A tryptophan sits on a strand of the divalent-cation tolerance protein CutA from Kordiimonadales, with tyrosines and charged side chains nearby. This patch is our target, and the binder is a nanobody. Every structure and every effect on binding described here comes from computation, not experiment.

The target sequence: MQDEDIVQIYMTTDSEDVAIHIATTLVNERLIACANLTSGTRSIYRWDGAIRLDREITIIMKTVKSSAEAAVARANELHTYEVPCIVTLDVTGGHAEYLKWVREQTVPVAVGS

The starting nanobody: QVQLVESGGGLVQAGGSLRLSCAASGSTDSIRVMGWYRQAPGKQRELVAVINRYGDTLYADSVEGRSTISSDNAKNTVYLQLSSLKPEDTAVYYCNAGGRPYSRGEDGRPYWGQGTQVTVSS

Predicted structure:
């Protein structure tokens, strides 16, 4: 996978304010091109012999492969979970002009600022 | 720390009903989910029902249609109404409460009650 290839970052939080803060920060830092936030995610999992049932916000972010590790690290720094769900998925194709736009939004600001 | 106290168990005839209660006390602000589990002699503990702070519920297949879980958040108490009871429902019923594990600044630790016996006779 080449550095300019696109990846999707899937993340969940239990607070819309946290989700918006993370998304806005990463967009402003040009670590991601955009984020889609979806409320109403129901989370079901087992912890220490018990079933947990909770509600979360799902955040889907787009960036380039070369920025993905930094974006994940930054999201983790801002997250309220100690072990958050933050995973990357390869984007194998899509609308060419959209993918070009993602690359343009994740180019670092020129040195010397 | 959280303490859980179950009540409402007892002996009942098949076809009857019981209402179990679980009151939580102590540091209850971090509780996100409460629920009921049961364990019959010689069997593993199994889920009966859970309810979260939003009112979402989930029931085991074996009790669906015959049970209702509800909560009184002002009293930090959950209730399990069991109806159409069968001898197979005989078990010790345990309350469980917990928060989100691995969440900064929150107690995600699960807590268990001592259990209350339900015995269904034929």
């Amino acid at each position: 996978m080449q550095d300019e290839d696109i990846v999707q970052i899937y993340m969940t939080t239990d607070s819309e304010d946290v989700a918006i803060h993370i998304a806005t920060t990463l967009v402003n830092e040009r670590l991601i091109a955009c984020a889609n936030l979806t409320s109403g995610t129901r989370s079901i999992y087992r912890w220490d012999g018990a079933i947990r049932l909770d509600r979360e916000i799902t955040i889907i972010m787009k960036t380039v492969k070369s920025s993905a590790e930094a974006a994940v690290a930054r999201a983790n720094e801002l997250h309220t979970y100690e072990v958050p769900c933050i995973v990357t998925l390869d984007v194998t194709g899509g609308h060419a002009e959209y993918l070009k736009w993602v690359r343009e939004q994740t180019v670092p600001v020129a040195v010397g600022s | 720390q959280v303490q859980l106290v179950e009540s409402g168990g007892g002996l009942v005839q098949a076809g009857g009903s019981l209402r179990l209660s679980c009151a939580a006390s102590g540091s209850t602000d971090s509780i996100r989910v409460m629920g009921w589990y049961r364990q019959a002699p010689g069997k593993q503990r199994e889920l009966v029902a859970v309810i979260n702070r939003y009112g979402d519920t989930l029931y085991a297949d074996s009790v669906e249609g015959r049970s209702t879980i509800s909560s009184d958040n002002a009293k930090n108490t959950v209730y399990l109404q069991l109806s159409s009871l069968k001898p197979e429902d005989t078990a010790v019923y345990y309350c469980n409460a917990g928060g989100r594990p691995y969440s900064r600044g929150e107690d995600g630790r699960p807590y268990w009650g001592q259990g209350t016996q339900v015995t269904v006779s034929s």

Numbering runs sequentially along each chain, not by an antibody scheme. Substitutions are always in the binder, and each design is made from and compared with the best so far, the parent sequence.

Does R100Y/P101G/R104L leave predicted affinity intact? In the binder's CDR3, Arg100 hydrogen-bonds to target Tyr45 and Tyr81 and pairs with target Glu56. Pro101 rests on the target's Tyr45 and Trp47, while Arg104 lies along its loop from His79 to Glu82. No, predicted affinity drops steeply, and no reliable pose emerges. Removing two charges while loosening the backbone may be too much for this loop.

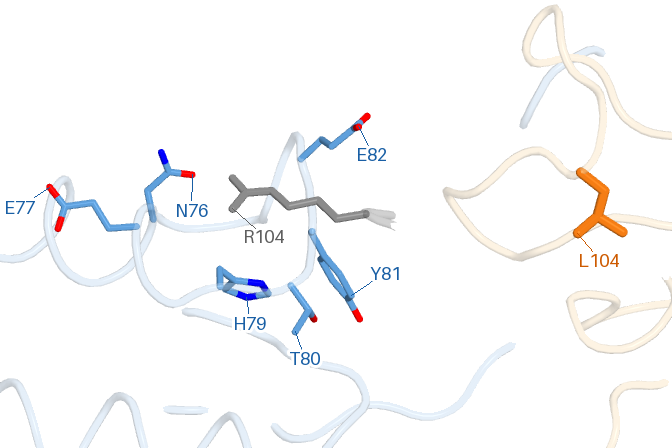
R104L laid onto the parent's pose near target Thr80, Tyr81 and Glu82, with the old side chain gray, the new one orange and target residues blue. In every panel, a dashed line is a polar contact in that particular model; a bond that most other predictions lack is treated as absent in the text.

Does L58I/G99Y/Y102F show enhanced affinity in the model? Leu58 in CDR2 touches target Ile44. In CDR3, the backbone of Gly99 bonds to target Arg52, and Tyr102 lies against target Trp47 and Val83, with a backbone bond to Glu82. No, predicted affinity is diminished, and the pose is uncertain. A ring in place of glycine could crowd the loop, though this design cannot single it out.

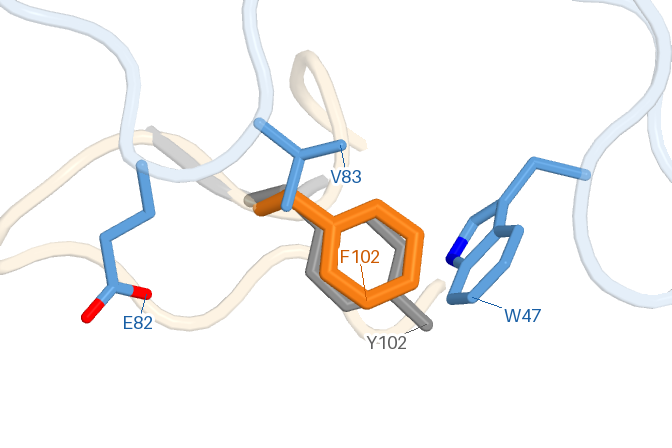
Y102F beside target Trp47, Glu82 and Val83.

What is the impact of V33T/L58I/R104L? Val33 in CDR1 leans on target Arg52, Leu58 on target Ile44, and Arg104 on the target loop around Tyr81. Predicted binding strength is essentially unaffected, so the parent sequence stays. Thr33 keeps valine's contact and adds a hydrogen bond to the backbone of target Leu53, while Ile58 reaches both Ile44 and Leu53 on the target. Leu104 loses arginine's bonds to target His79 and Tyr81 but keeps the backbone bond to Thr80. Gains and losses may cancel, or all may be minor.

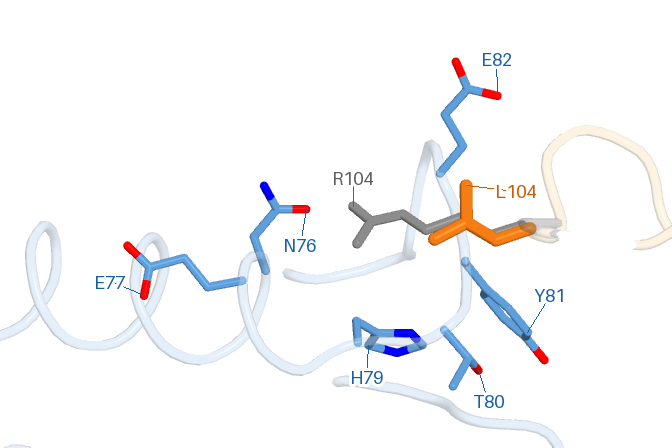
R104L beside target His79, Thr80, Tyr81 and Glu82.

Does V50D/D56A/Y102R weaken or strengthen the grip? The binder's Val50 and Asp56, both in CDR2, touch target Leu53, and Asp56 forms a salt bridge with target Arg55. Tyr102 meets target Trp47 and Val83. The predicted grip weakens greatly, leaving no trustworthy pose. Putting a charge against a leucine while deleting a salt bridge is a plausible cause.

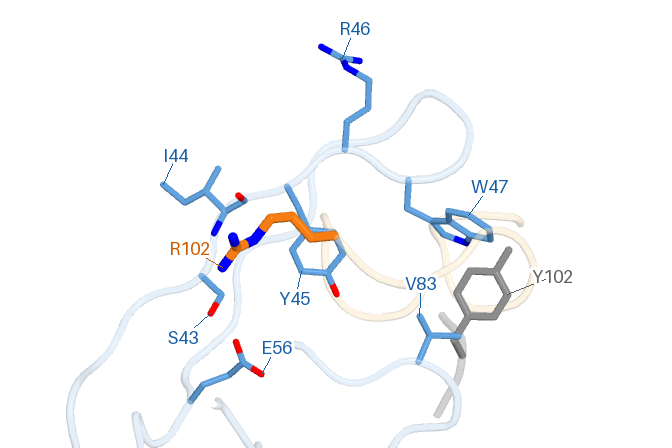
Y102R laid onto the parent's pose near target Tyr45, Trp47 and Val83.

Does affinity survive V33S/R104P? Val33 contacts target Arg52, and Arg104 shares a backbone hydrogen bond with target Thr80. No, predicted affinity drops, and the binder is not placed with confidence. Serine offers less packing surface, and proline restricts the backbone and has no amide hydrogen to donate, so either could contribute.

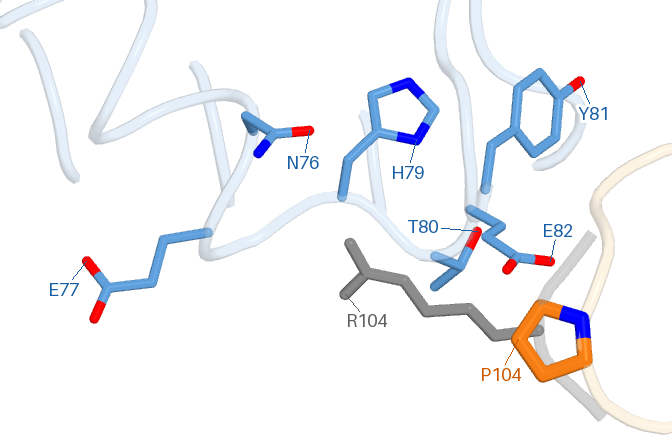
R104P near target Thr80, Tyr81 and Glu82.

Does V33T/P101R/R104P improve on the parent sequence? Val33 sits on target Arg52, Pro101 on target Tyr45 and Trp47, and Arg104 along the target's Thr80 loop. No, computed affinity is lower, with no dependable pose. Thr33 was tolerated earlier, so suspicion falls on the CDR3 substitutions, which effectively move a proline along the loop and may reshape it.

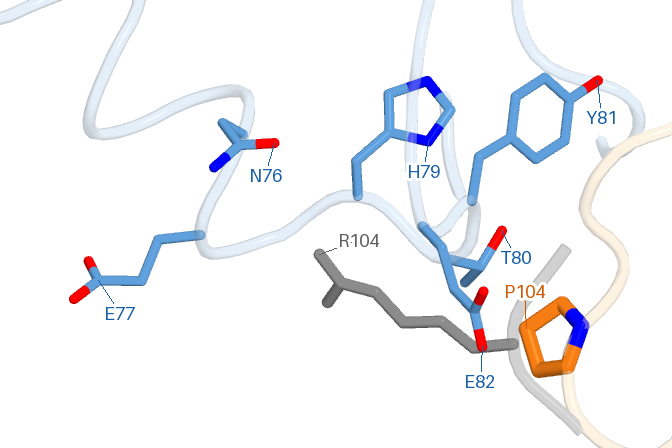
R104P beside the target stretch from His79 to Glu82.

How does L58M/G98Q/R100N affect binding? Leu58 touches target Ile44, Gly98 in CDR3 only grazes target Arg52, and Arg100 engages target Tyr45, Glu56 and Tyr81. Predicted binding strength decreases sharply, and the pose is unresolved. Asparagine cannot replace arginine's reach or charge, and there may be little room for a side chain at binder position 98.

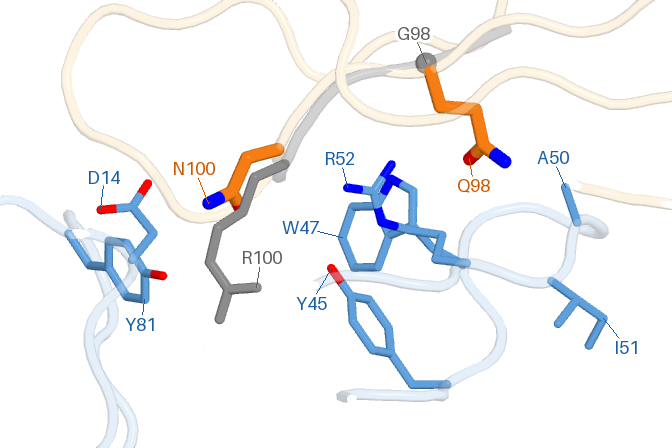
R100N and G98Q near target Tyr45, Trp47, Arg52 and Tyr81.

Does V33F/G98K loosen or tighten the hold? Both old residues lie by target Arg52, Val33 firmly and Gly98 lightly. The modelled hold is far looser, with no convincing pose. Both replacements add bulk near that arginine, and lysine brings a like charge, so crowding and repulsion are reasonable guesses.

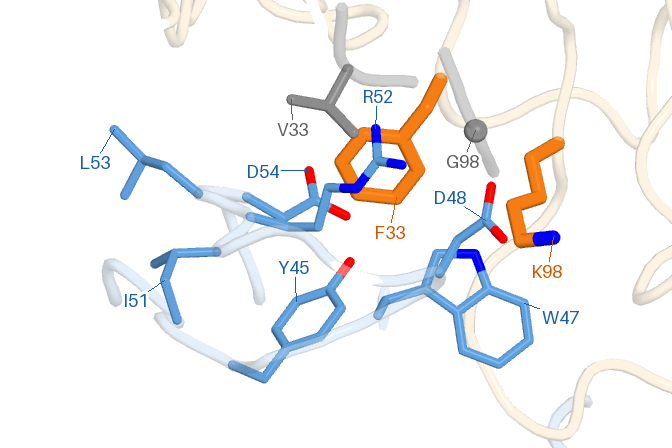
V33F and G98K around target Trp47, Arg52 and Leu53.

Is affinity preserved with V33I/G98L/R104P? Val33 and Gly98 again border target Arg52, and Arg104 follows the target's Thr80 loop. No, predicted affinity falls, and the placement is uncertain. The design repeats two features of earlier losses, a side chain at 98 and proline at 104, without separating them.

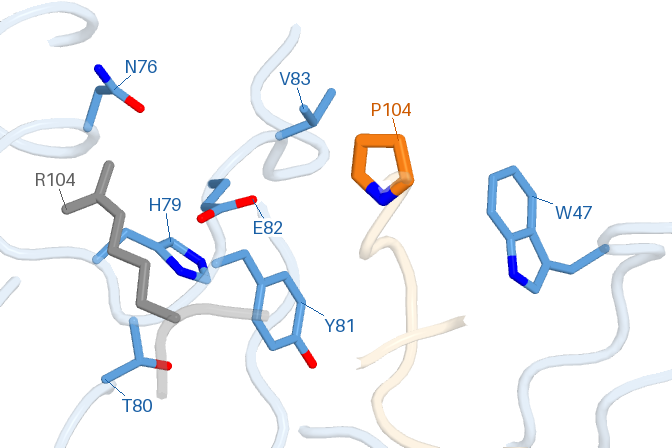
R104P laid onto the parent's pose near target Thr80, Tyr81 and Glu82.

Does N52L/Y54V/D56T enhance affinity? In CDR2, Asn52 hydrogen-bonds to the backbone of target Leu53, Tyr54 lies against target Arg55, and Asp56 pairs with that arginine. No, predicted affinity is greatly diminished, and no pose is credible. Leucine's side chain cannot make the hydrogen bond and threonine has no charge, which probably undermines the hold on this strand.

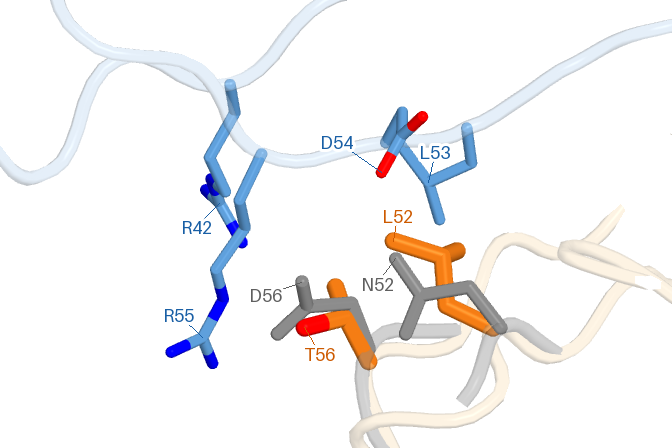
D56T and N52L laid onto the parent's pose near target Arg42, Leu53 and Arg55.

What does S103M/P110S do to binding? In CDR3, Ser103 just brushes target Thr80, Tyr81 and Glu82, and Pro110 rests on target Asp48. Predicted binding strength increases, and this design becomes the parent sequence. Met103 packs against target Asp14 and Tyr81, while Ser110 hydrogen-bonds to target Asp48 and Arg52. A longer side chain at one spot and a polar one at the other seem to use surface that was poorly engaged. Elsewhere, binder Arg100 gains a salt bridge to target Asp14, and binder Arg32 loses its bridges to target Asp14 and Asp54.

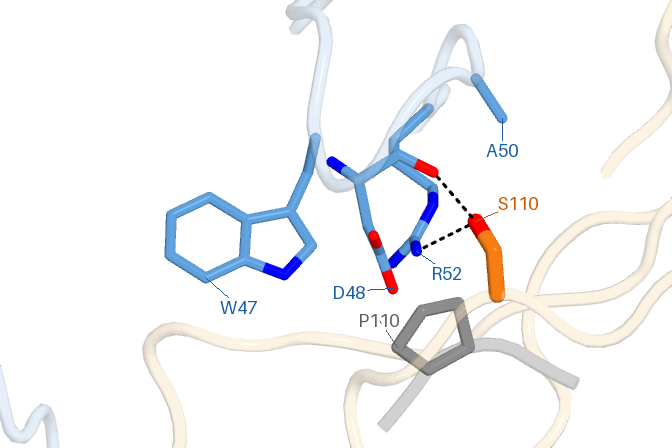
P110S beside target Trp47, Asp48 and Arg52.

Does S30R/P101N/Y102R weaken or strengthen the grip? Ser30 in CDR1 has no lasting contact, and Pro101 sits on target Tyr45 and Trp47. Tyr102 now lies on target Tyr45 and Tyr81 and bonds to target Asp54 and Glu82. The predicted grip strengthens, and these substitutions are carried forward too. Arg30 also makes no steady contact, but Asn101 hydrogen-bonds to target Asp14, Tyr45 and Asp54. Arg102 stretches across the target's Tyr45, Trp47, Tyr81 and Val83, with backbone bonds to Glu82 and Val83, and binder Arg32 regains its salt bridges. Asparagine plausibly satisfies the polar groups while arginine's long, flat-ended side chain suits the rings. Y102R also appeared in an earlier loss, so its companions evidently matter.

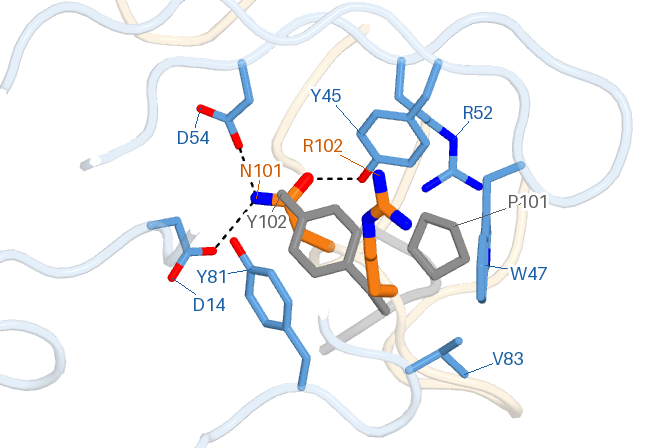
Y102R and P101N among target Asp14, Tyr45, Trp47, Asp54 and Tyr81.

Does D56N/R102G/R104K leave affinity intact? Asp56 now pairs with target Arg42 as well as Arg55, Arg102 spans the target's aromatic patch, and Arg104 bonds through its backbone to target Glu82. No, predicted affinity plunges, and no reliable pose remains. Neutralizing Asp56 and deleting the side chain at 102 probably weaken separate anchors at once.

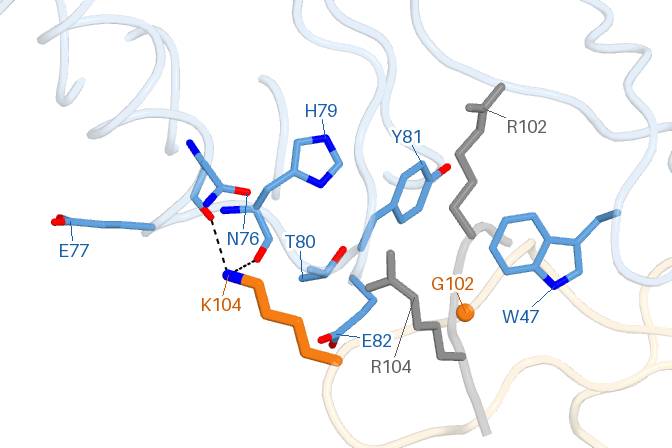
R102G and R104K near target Trp47, Tyr81 and Glu82.

Does N52S/D56S give higher affinity than the parent sequence? Asn52 bonds to the backbone of target Leu53, and Asp56 bridges target Arg42 and Arg55. No, computed affinity is much lower. Ser52 still touches target Leu53 but loses the hydrogen bond, Ser56 makes no salt bridges, and binder Arg102 slips off target Val83. With only CDR2 substituted, this suggests that length and charge matter here, and a hydroxyl is not enough.

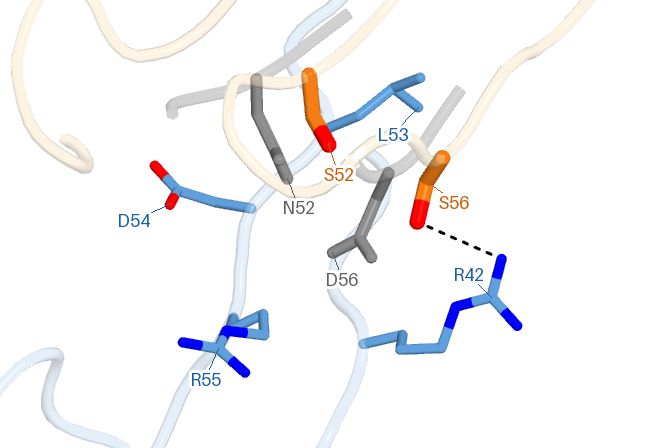
D56S and N52S beside target Arg42, Leu53 and Arg55.

What is the effect of V33E/N101P/R102Y? Val33 touches target Arg52, Asn101 bonds to target Asp14, Tyr45 and Asp54, and Arg102 covers the neighboring rings. Predicted binding strength decreases greatly. Glu33 does form a salt bridge with target Arg52, but Pro101 gives up asparagine's hydrogen bonds and Tyr102 misses target Trp47 and Val83. Binder Arg32 also loses its bridges. The new charge pair apparently cannot pay for reverting CDR3, and may carry a cost of its own.

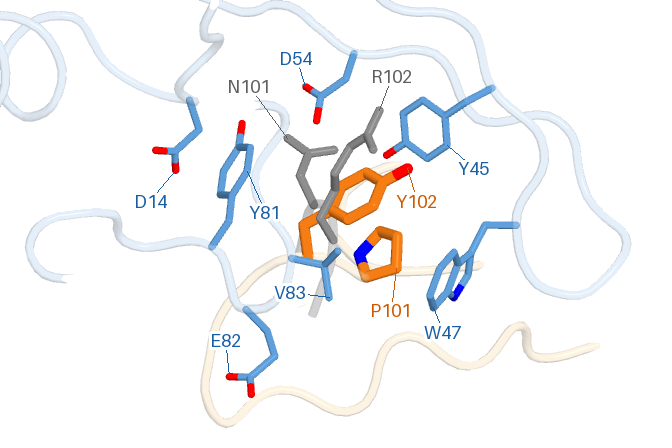
R102Y and N101P among target Asp14, Tyr45, Trp47 and Tyr81.

Does R102S/R104Y loosen or tighten the grip? Arg102 lies across target Tyr45, Trp47, Tyr81 and Val83, and the backbone of Arg104 bonds to target Glu82. The predicted grip loosens considerably. Ser102 keeps only target Tyr81 and the backbone link to Glu82, while Tyr104 touches that glutamate without the hydrogen bond. Serine is probably too short to cover the patch, although the substitutions are not tested apart.

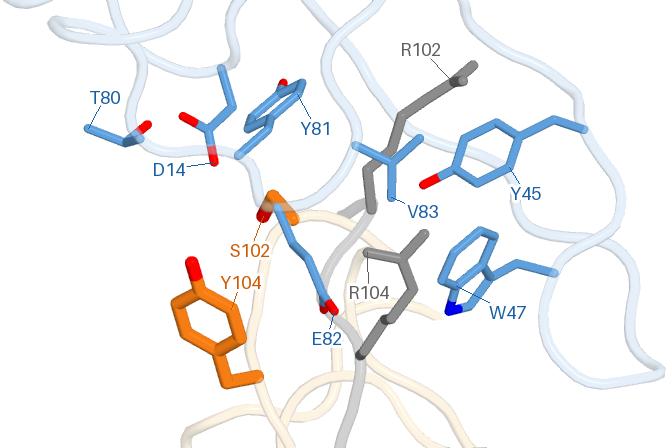
R102S and R104Y near target Trp47, Tyr81, Glu82 and Val83.

The best design overall combines S103M/P110S with S30R/P101N/Y102R. It is predicted to bind far better than the start, with moderate confidence in the modelled interface.

Its sequence: QVQLVESGGGLVQAGGSLRLSCAASGSTDRIRVMGWYRQAPGKQRELVAVINRYGDTLYADSVEGRSTISSDNAKNTVYLQLSSLKPEDTAVYYCNAGGRNRMRGEDGRSYWGQGTQVTVSS

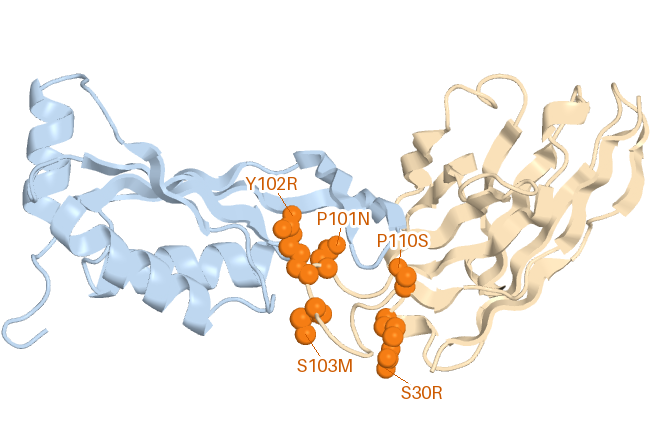
The final complex, with the target pale blue, the binder pale orange and side chains that differ from the start as orange spheres.

What does this target want? Since substitutions came in groups, individual preferences are inferences. In CDR3, the predictions favor a long side chain such as arginine at binder position 102, spanning target Tyr45, Trp47 and Tyr81. Beside it they favor asparagine at 101 for target Asp14 and Asp54, methionine at 103 against target Tyr81, and serine at 110 for target Asp48 and Arg52.

Elsewhere they favor keeping binder Asp56 opposite target Arg42 and Arg55, Asn52 on the backbone of target Leu53, and a compact valine or threonine at 33. Binder Arg32 supplies charge for the target's Asp14 and Asp54, while Val50 and Leu58 cover its Leu53 and Ile44. The features to avoid, each seen only in designs predicted to bind worse, are side chains at binder positions 98 and 99, proline at 104, a tiny residue at 102 and a neutral one at 56.